The target was Elastase-1.

Target sequence: MAESRIVNEPRSKNPLVKAIRELLEHRALWLYLLTDEAAKAGADPAAFAPAAVKRCGLFQGAELVAKGGGTNSLKSLKKGLFGKPAQMVFEMDVKDVQDDRFELEFHYCPLVKAWQKQGCTDEEISNLCDWAMCGDRGIGEAYGCDLDLPKTIARGDDVCHLIYHR

Starting antibody Fv, numbered sequentially along its heavy (H:) and light (L:) chains, with unprefixed residues belonging to the target: VH: QVQLKQSGPGLVAPSQSLSITCTVSGFSHNNYGVSWVRQPPGKGLEWLGVIYSRGDTNYNSALKSRLTISKDNSKSQVFLKMNSLQSEDTARYYCASDSFLRDTMQYWGQGTSVTVSA VL: DVLMTQSPLSLPVSLGDQASISCRSSQSLETEYGYYYLEWYLQKPGQSPKLLIYKASELYSGVPNRFSGSGSGTDFTLKISRVEAEDLGVYYCFQRNYDPYTFGGGTKLEIK

In silico complex, binder last:
């Protein structure tokens, strides 16, 4: 068995959760394949992928803010993006939810699973995760918040630890 | 063009330390890893270790106690330090970079010839 | 450590011949999803090594398609369908499945 520091196994076998995870895996696959094909064509994916993914997050965040009535409250972010379906998919543990602070942990990541299925190495998965998290940083920016990531599954930690704050 | 340019000493006394600098150019950012490989005269390649893009390291287990790989992203430089050199450490030392998305040794420095005289 | 054993040690050929180089690992290199982190490098006389193949069978960008890699488990093969003068040198297999990463001993491809 190849040596990998990444442990990323789902506990839930719920069919609806599995179906949603497959959609997220498809999105993660696009990120990987587009960046890999760009590299094959002689481009440097790190020069554009963070910016592209952040723009997506800014767009998503603006839509979430609008749907929440224009509020900057992170309670609204939790309701709009991190509700029960997302909690089941990523196996989340919500730690704290305030107007200006939102802290949670992910115990499973379908994006990392998709990259594992593609034979990406730990280094490649770590880079892809950094680029994908630029989307979450863009969403945070739409709410006027920073996102701290002290732990990630992609770096071999036991969880992804996310802290939105202002 | 991506280039790895190496600098360091050619002749080292026994029990002394080796320091080699690998200067990386041609990438527009610091999102790359660097591996170190050596080749004794007339012999094959031996992997020494790697520093990943995030700064994590992995070392050849037989040499781990004597090796340090580090980097300075502001200067685009990666450093190999090996302590307590002996004659069997005589070799050509290479740095090599991983591809940005492909974790391989695509780009290689010119090599640094190191002789440890007995 | 995973031992990588190459054969033959020396492979004399005529230009235009097929060439086949074997690499055997002391442990299976199979990953959970069926990939093999096995690479092939060519070192021409007086030069640094050059990547040819990664993940056992993936041709690196710019490498001629007369090169191919195959294999599974512990047994891997590099083939050259029609040897050209620029293909001469020493070929190394390399595994990055298990720490520490290890090279094979090399196979010298040379003219008869």
């Amino acid at each position: 068995m190849a040596e990998s520091r990444i442990v990323n196994e789902p506990r839930s076998k719920n069919p609806l959760v599995k179906a949603i995870r497959e959609l997220l895996e498809h999105r993660a696959l696009w990120l990987y394949l587009l960046t890999d094909e760009a590299a094959k064509a002689g481009a440097d994916p790190a020069a554009f992928a963070p910016a592209a993914v952040k723009r997506c997050g800014l767009f998503q965040g603006a839509e979430l803010v609008a749907k929440g009535g224009g509020t900057n409250s992170l309670k609204s972010l939790k309701k709009g993006l991190f509700g029960k379906p997302a909690q089941m998919v990523f196996e989340m543990d919500v730690k704290d939810v305030q107007d200006d602070r939102f802290e949670l942990e992910f115990h499973y990541c379908p994006l990392v699973k998709a990259w594992q299925k593609q034979g990406c190495t730990d280094e490649e998965i770590s880079n892809l995760c950094d680029w994908a998290m630029c989307g979450d940083r863009g969403i945070g920016e739409a709410y006027g918040c920073d996102l701290d990531l002290p732990k990630t599954i992609a770096r071999g930690d036991d969880v992804c630890h996310l802290i939105y704050h202002r | 063009q991506v280039q790895l340019k190496q600098s360091g000493p050619g002749l080292v006394a026994p029990s002394q330390s080796l320091s080699i600098t690998c200067t990386v150019s041609g990438f527009s950012h610091n999102n790359y890893g660097v591996s170190w490989v050596r080749q004794p005269p007339g012999k094959g390649l031996e992997w020494l270790g790697v520093i990943y893009s995030r700064g994590d390291t992995n070392y050849n287990s037989a040499l781990k106690s004597r090796l340090t790989i580090s980097k300075d992203n502001s200067k685009s430089q990666v450093f190999l330090k090996m302590n307590s050199l002996q004659s069997e450490d005589t070799a050509r030392y290479y740095c090599a970079s991983d591809s940005f998305l492909r974790d391989t040794m695509q780009y290689w420095g010119q090599g640094t010839s190191v002789t440890v005289s007995a | 450590d995973v031992l990588m054993t190459q054969s033959p040690l020396s492979l004399p050929v005529s230009l235009g011949d097929q060439a086949s180089i074997s690499c055997r690992s002391s442990q299976s290199l199979e990953t959970e999803y069926g990939y093999y982190y096995l690479e092939w490098y060519l070192q021409k006389p007086g030069q640094s090594p050059k990547l040819l193949i990664y993940k056992a069978s993936e041709l690196y960008s710019g490498v001629p398609n007369r090169f191919s890699g195959s294999g599974s488990g512990t047994d891997f093969t590099l083939k050259i369908s029609r040897v050209e003068a620029e293909d001469l040198g020493v070929y190394y297999c390399f595994q990055r499945n298990y720490d520490p990463y290890t090279f094979g001993g090399g196979t010298k491809l040379e003219i008869k």

All structures and outcomes were computational predictions, and none was confirmed by experiment.

## Step 1: CDR-H2, H3 and L3

H:Y52W + H:S53K + H:L101M + L:N97P was flagged as probably binding far more loosely than the starting design, which remained the current lead. H:Tyr52 and H:Ser53 had engaged Glu123, H:Leu101 had rested against Tyr32, Asp36, Leu128 and Trp131, and L:Asn97 had shared a backbone hydrogen bond with Glu3. The variant could not be placed reliably, so no single change could be blamed.

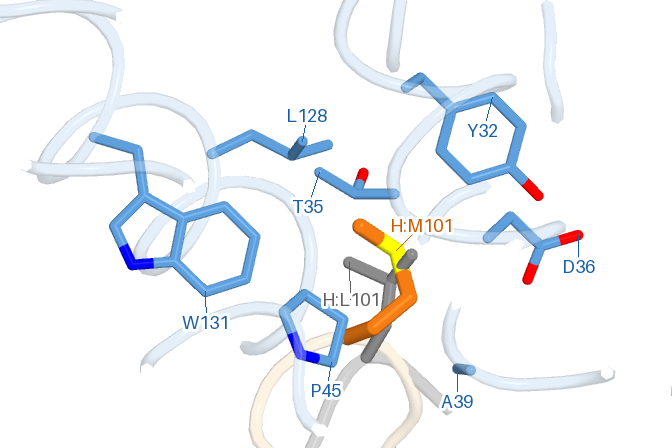
H:L101M near Tyr32, Asp36, Leu128 and Trp131, with the old side chain gray, the new one orange and target residues blue. Only one of the repeated predictions is pictured each time, with dashes for its possible hydrogen bonds; the text goes by what most predictions agree on, which may be fewer bonds.

## Step 2: Arginine in CDR-H3

Compared with the current lead, H:R102T produced much looser predicted binding and was discarded. H:Arg102 had formed a salt bridge with Asp36 and lain against Lys40. The variant had no dependable binding geometry, presumably because short, neutral threonine could not replace that long, charged link to the target helix.

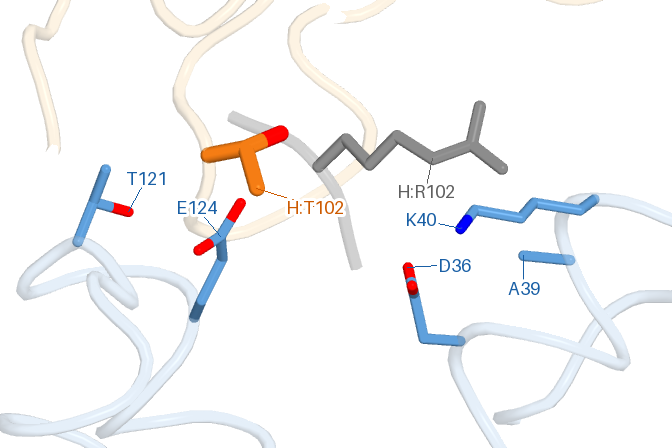
H:R102T laid onto the earlier design's pose, near Asp36, Ala39 and Lys40.

## Step 3: Exchanging rings

H:N58Y + H:F100P probably made a better binder and became the current lead. In CDR-H2, H:Asn58 had lacked a steady partner, whereas H:Tyr58 touched and hydrogen-bonded to Arg5. In CDR-H3, H:Phe100 had leaned on Asp44, while H:Pro100 settled against Asn127 and Trp131 and made a backbone hydrogen bond to Asn127. Proline may have both shaped the loop and supplied a compact nonpolar surface, but either change could have contributed.

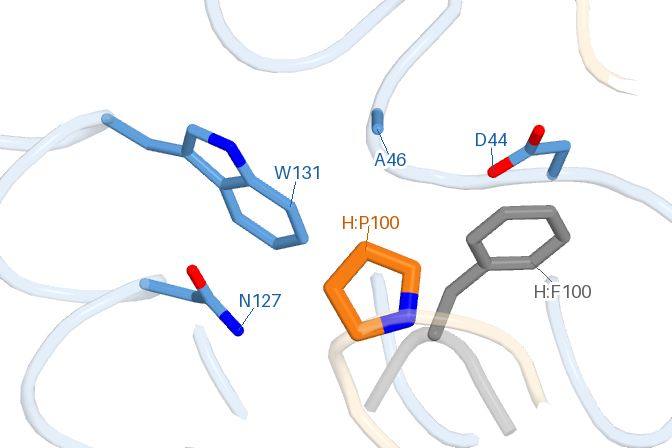
H:F100P among Asp44, Ala46, Asn127 and Trp131.

## Step 4: Tyrosines and an asparagine

It seemed that H:Y58G + L:Y37D + L:N97R + L:Y98F left predicted affinity far lower, and the set was dropped. H:Tyr58 had met Arg5, L:Tyr37 had hydrogen-bonded to the backbone of Gly119 and Cys120, and L:Asn97 and L:Tyr98 had held the target's N-terminus. Stripping away rings and hydroxyls was plausibly costly, although the modelled complex was too uncertain to show which loss mattered.

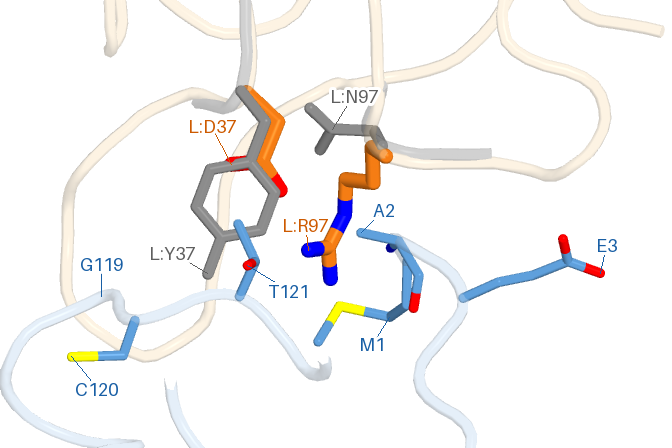
L:N97R and L:Y37D laid onto the earlier design's pose, with Met1 to Glu3 and Gly119 to Thr121.

## Step 5: Aspartate in CDR-L3

L:D99T was flagged as probably tighter than the current lead and replaced it. L:Asp99 had bonded to Glu3 through its backbone, bringing acidic residues together. Threonine kept that bond and added a side-chain hydrogen bond to Glu3, so trading a negative charge for a hydroxyl likely helped. Elsewhere, H:Asn31 gained a hydrogen bond to Asn127 and H:Asp56 a salt bridge with Arg5, while L:Tyr37 lost its bond to Cys120.

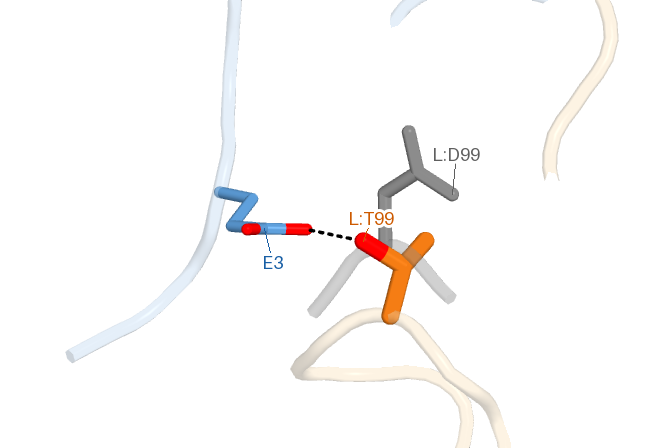
L:D99T beside Glu3.

## Step 6: Conservative substitutions

Against the current lead, H:S53T + L:R96K gave looser predicted binding and was set aside. H:Thr53 reproduced serine's hydrogen bonds to Glu123, and neither residue at L:96 contacted the target steadily. The bond from H:Asn31 to Asn127 disappeared, but contacts at the changed positions did not explain the decline.

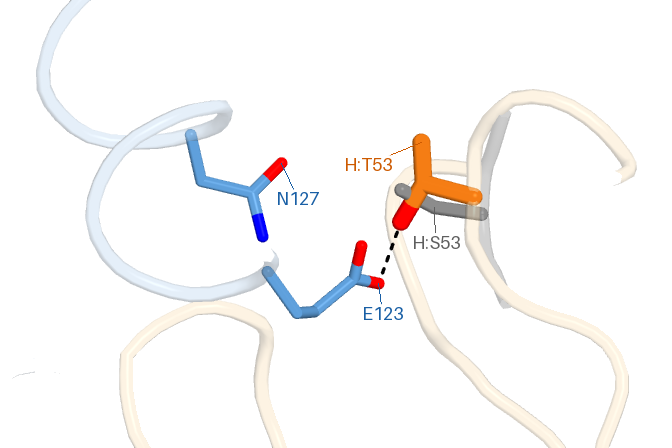
H:S53T beside Glu123 and Asn127.

## Step 7: A hydroxyl in CDR-H1

H:Y32F probably made a worse binder and was not kept. Both rings only grazed Glu123. However, H:Ser28 gained hydrogen bonds to Asp44 and Ala47, while H:His29 lost its bond to Asp44 and H:Asn31 its bond to Asn127. The tyrosine may therefore have mattered indirectly, by positioning its loop.

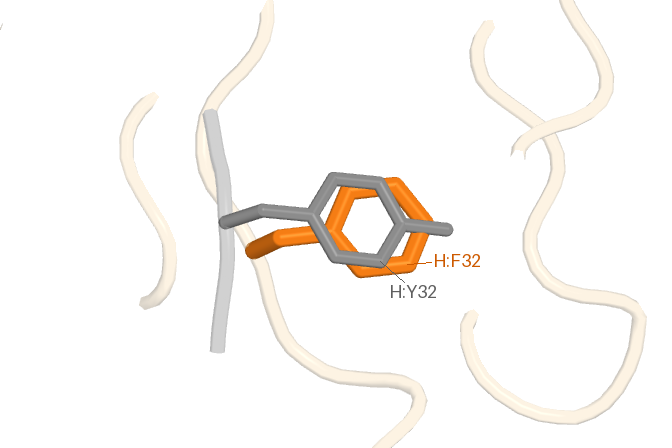
Close-up of H:Y32F, with no target residue near enough to be drawn.

## Step 8: Glutamates and a tryptophan

H:Y32E + H:Y52W + H:D56E + H:D103E appeared to lower predicted affinity greatly and was rejected. H:Tyr32 and H:Tyr52 had bordered Glu123, H:Asp56 had paired with Arg5, and H:Asp103 had hydrogen-bonded to Thr121 and Glu124. No trustworthy arrangement emerged for the variant. Extra charge and bulk around Glu123 were possible causes.

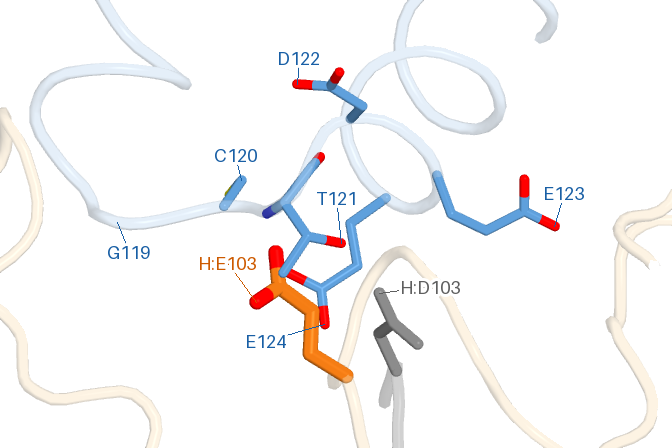
H:D103E laid onto the earlier design's pose, near Thr121, Glu123 and Glu124.

## Step 9: Phenylalanine in CDR-H1

H:F27M was flagged as probably indistinguishable in binding from the current lead, which stayed. H:Phe27 had only brushed Asp44, and methionine made no lasting contact. Nearby, H:Ser28 took over the hydrogen bond to Asp44 from H:His29, and H:Asn31 switched from Asn127 to Asp130. This edge seemed able to exchange partners at little cost.

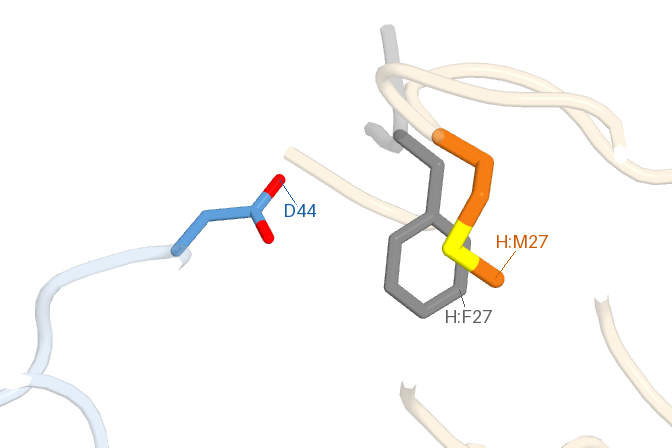
H:F27M near Asp44.

## Step 10: Glycines and hydroxyls

Relative to the current lead, H:S53T + H:R54G + H:D98G + L:N97S produced tighter predicted binding and was carried forward. H:Arg54 had bonded to Ser126 and formed a salt bridge with Asp130, but had also pressed against positively charged Arg155. Glycine gave up both the attraction and the repulsion. H:Gly98 removed a negative charge near Glu123, H:Thr53 preserved the hydrogen bonds to that glutamate, and L:Ser97, like the asparagine before it, lay only lightly against the N-terminus.

Elsewhere, L:Lys55 gained a salt bridge with Glu124 and L:Tyr37 regained its bond to Cys120. Relief of like-charge repulsion was a reasonable explanation, though no change was tested alone.

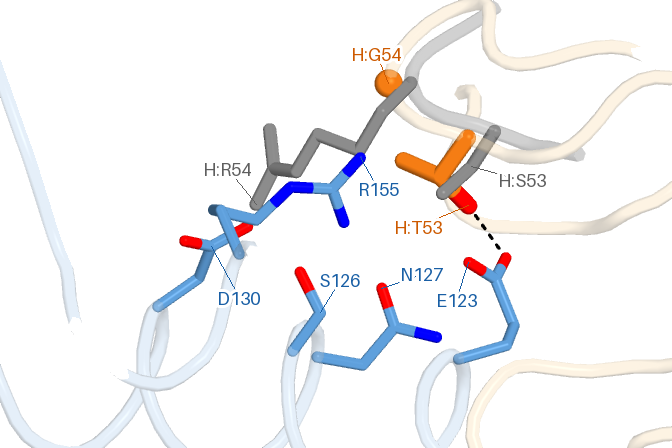
H:R54G and H:S53T with Glu123, Ser126, Asp130 and Arg155.

## Step 11: CDR-H3 and L3

H:D103W + L:Y98H probably made a much worse binder and was discarded. H:Trp103 still touched Glu123 and Glu124 but lost the hydrogen bonds to Thr121 and Glu124. L:His98 bonded to the Met1 backbone while giving up tyrosine's contact with Glu3, and L:Tyr35 lost its bond to Lys117. Bulk apparently could not substitute for aspartate's polar fit, although the histidine may have shared the blame.

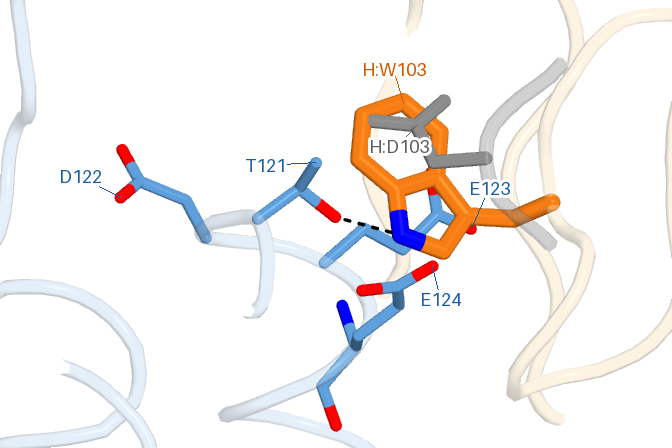
H:D103W near Thr121, Glu123 and Glu124.

## Step 12: Moving a proline

H:Y32F + H:Y58D + H:P100S + H:D103P seemed to leave predicted affinity far lower, so the current lead stood. H:Ser100 kept the backbone bond to Asn127 and added bonds to Asp44 and Ala46, but left Trp131. H:Pro103, lacking a carboxylate and a backbone NH, lost the bonds to Thr121 and Glu124. Faint contacts from H:32 to Glu123 and H:58 to Arg5 also vanished. The new hydrogen bonds apparently did not repay the combined losses.

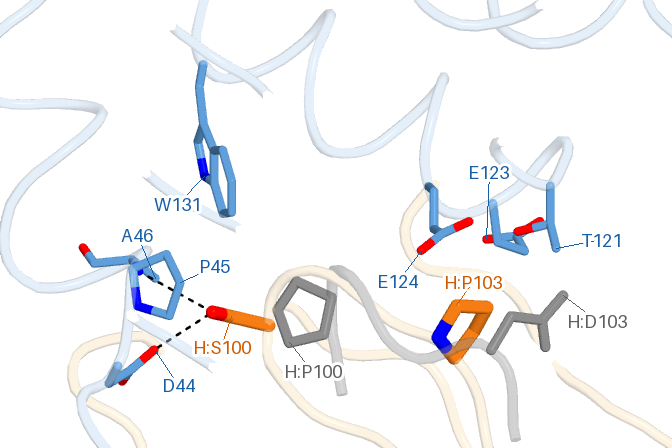
H:P100S and H:D103P with Asp44, Ala46, Thr121, Glu124 and Trp131.

## Step 13: Across both chains

H:F27R + H:P100N + L:Y33W + L:Y98F was flagged as probably far looser than the current lead and was dropped. H:Asn100 retained the Asn127 backbone bond but no longer lay against Trp131, and neighbouring H:Leu101 lost Thr35 and Leu128. L:Trp33 forfeited tyrosine's hydrogen bond to Lys113, L:Phe98 shifted from Met1 and Glu3 to Ala2, and H:Arg27 found no steady partner. Poorer CDR-H3 packing was one likely contributor.

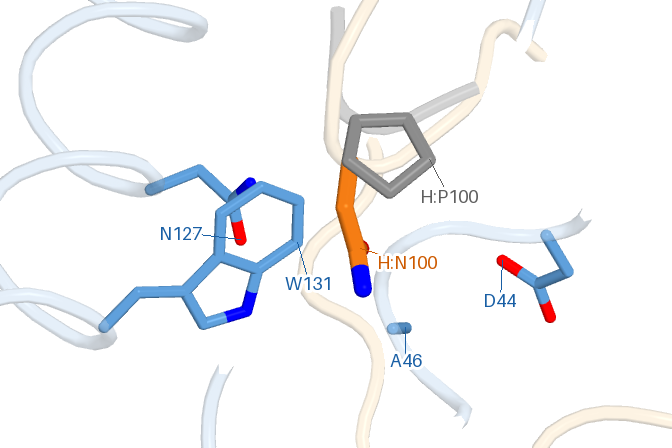
H:P100N near Asp44, Asn127 and Trp131.

## Step 14: Charge and bulk

Compared with the current lead, H:Y58R + H:L101F produced roughly equivalent predicted binding and was not adopted. H:Arg58 replaced a glancing contact with a like charge near Arg5, and H:Asp56 lost its salt bridge there. H:Phe101 kept Trp131 but exchanged Thr35, Asp36 and Leu128 for Ala39 and Pro45, while L:Glu58 gained a salt bridge with Lys40. The nonpolar patch seemed to accept a larger residue, though opposing effects may have cancelled.

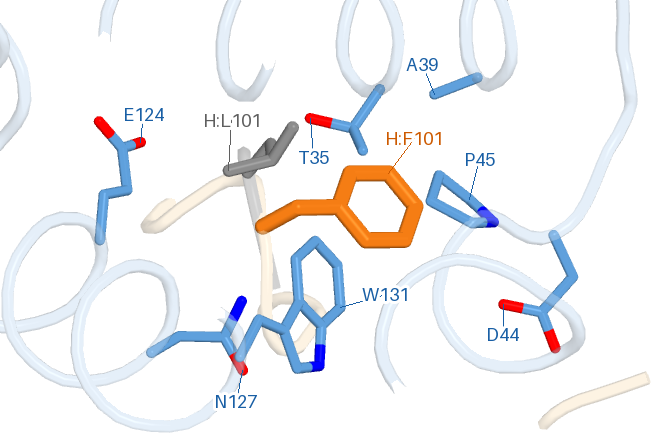
H:L101F near Thr35, Ala39, Pro45 and Trp131.

## Step 15: Arginines in CDR-H1

H:N31R + H:Y32R probably made a worse binder and was set aside. H:Arg31 lost asparagine's hydrogen bond to Asn127 and merely skimmed Glu123, Asn127 and Asp130. H:Arg32 stayed as marginal to Glu123 as tyrosine had been. Neither formed a salt bridge, suggesting that opposite charge was of little use without suitable geometry.

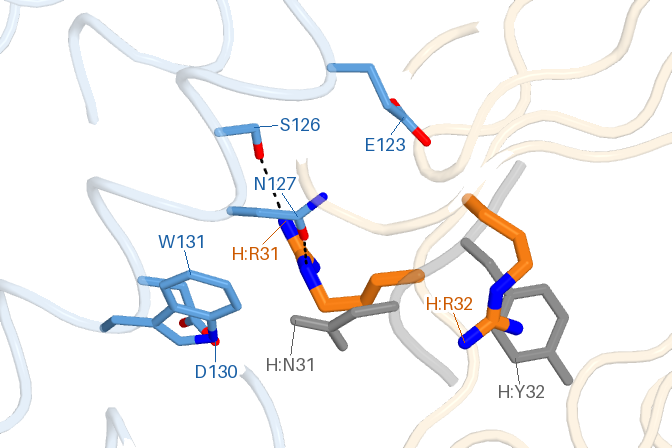
H:N31R and H:Y32R near Glu123, Asn127 and Asp130.

## Step 16: Glycine in CDR-H2

It seemed that H:G54K left predicted affinity about where it was, and glycine was retained. Glycine had scarcely reached Arg155, whereas lysine lay against it and restored the salt bridge with Asp130. Attraction to one neighbour may have been offset by proximity to the other. This also cautioned against crediting step 10 to the loss of positive charge here.

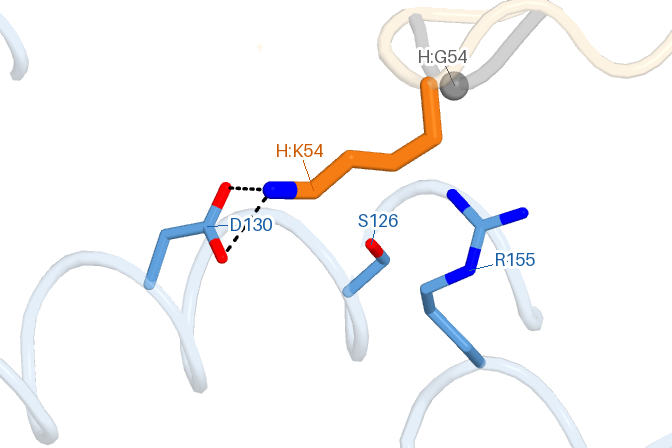
H:G54K with Ser126, Asp130 and Arg155.

## Step 17: Proline in CDR-H3

H:P100H was flagged as probably looser than the current lead and was not kept. Histidine preserved the backbone bond to Asn127 and the contact with Trp131, but no longer nestled against Asn127. Since serine and asparagine had also kept that bond, proline's advantage probably lay in its close fit or its restraint of the loop.

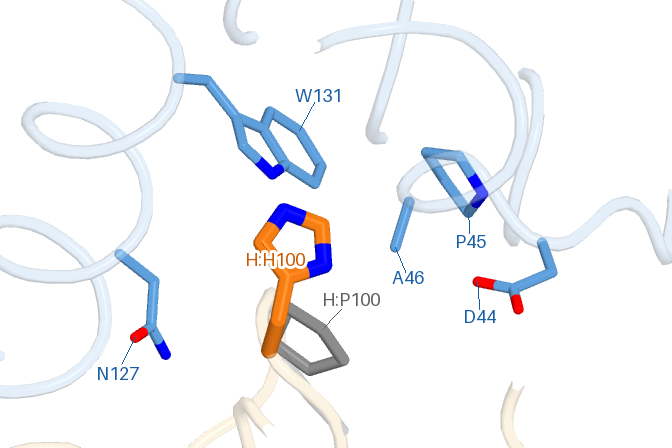
H:P100H near Asp44, Asn127 and Trp131.

## What the predictions favored

The best design came from step 10 and was predicted to bind far better than the start, with a confidently modelled interface. It carried H:S53T + H:R54G + H:N58Y + H:D98G + H:F100P + L:N97S + L:D99T.

Final sequence: VH: QVQLKQSGPGLVAPSQSLSITCTVSGFSHNNYGVSWVRQPPGKGLEWLGVIYTGGDTYYNSALKSRLTISKDNSKSQVFLKMNSLQSEDTARYYCASGSPLRDTMQYWGQGTSVTVSA VL: DVLMTQSPLSLPVSLGDQASISCRSSQSLETEYGYYYLEWYLQKPGQSPKLLIYKASELYSGVPNRFSGSGSGTDFTLKISRVEAEDLGVYYCFQRSYTPYTFGGGTKLEIK

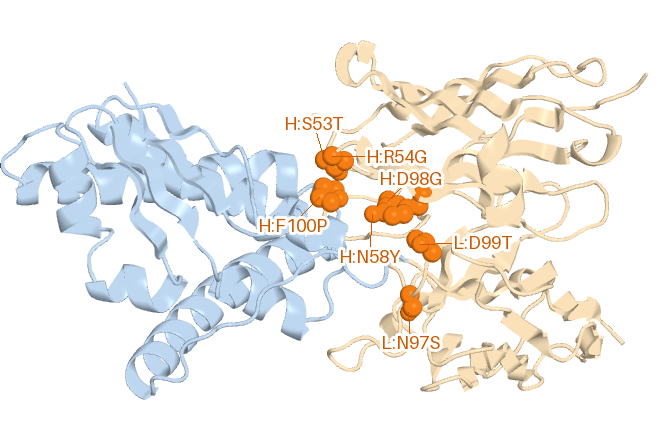
The whole final complex, with the target pale blue, the binder pale orange and side chains that differ from the start as orange spheres.

The predictions favored an interface centred on CDR-H3: proline at H:100 against Asn127 and Trp131, a hydrophobic residue such as leucine at H:101, arginine at H:102 for Asp36, and aspartate at H:103 for Thr121 and Glu124. Single changes supported the proline and arginine, whereas the evidence for the other two came from combinations.

Around this core, the favored design offered a small hydroxyl at H:53 to Glu123, asparagine at H:31 to Asn127 and aspartate at H:56 to Arg5. Light-chain tyrosines at L:33, L:35 and L:37 lined the stretch from Lys113 to Thr121, L:Lys55 paired with Glu124, and L:Tyr98 covered the N-terminus. Neutral threonine was preferred to aspartate at L:99, near Glu3, while H:27 tolerated methionine and H:54 accepted glycine or lysine.

The predictions argued against shortening H:Arg102, replacing H:Pro100 or H:Asp103, removing the hydroxyl of H:Tyr32, and adding charges that found no partner. Like charges beside Glu3 and possibly Glu123 were also best avoided.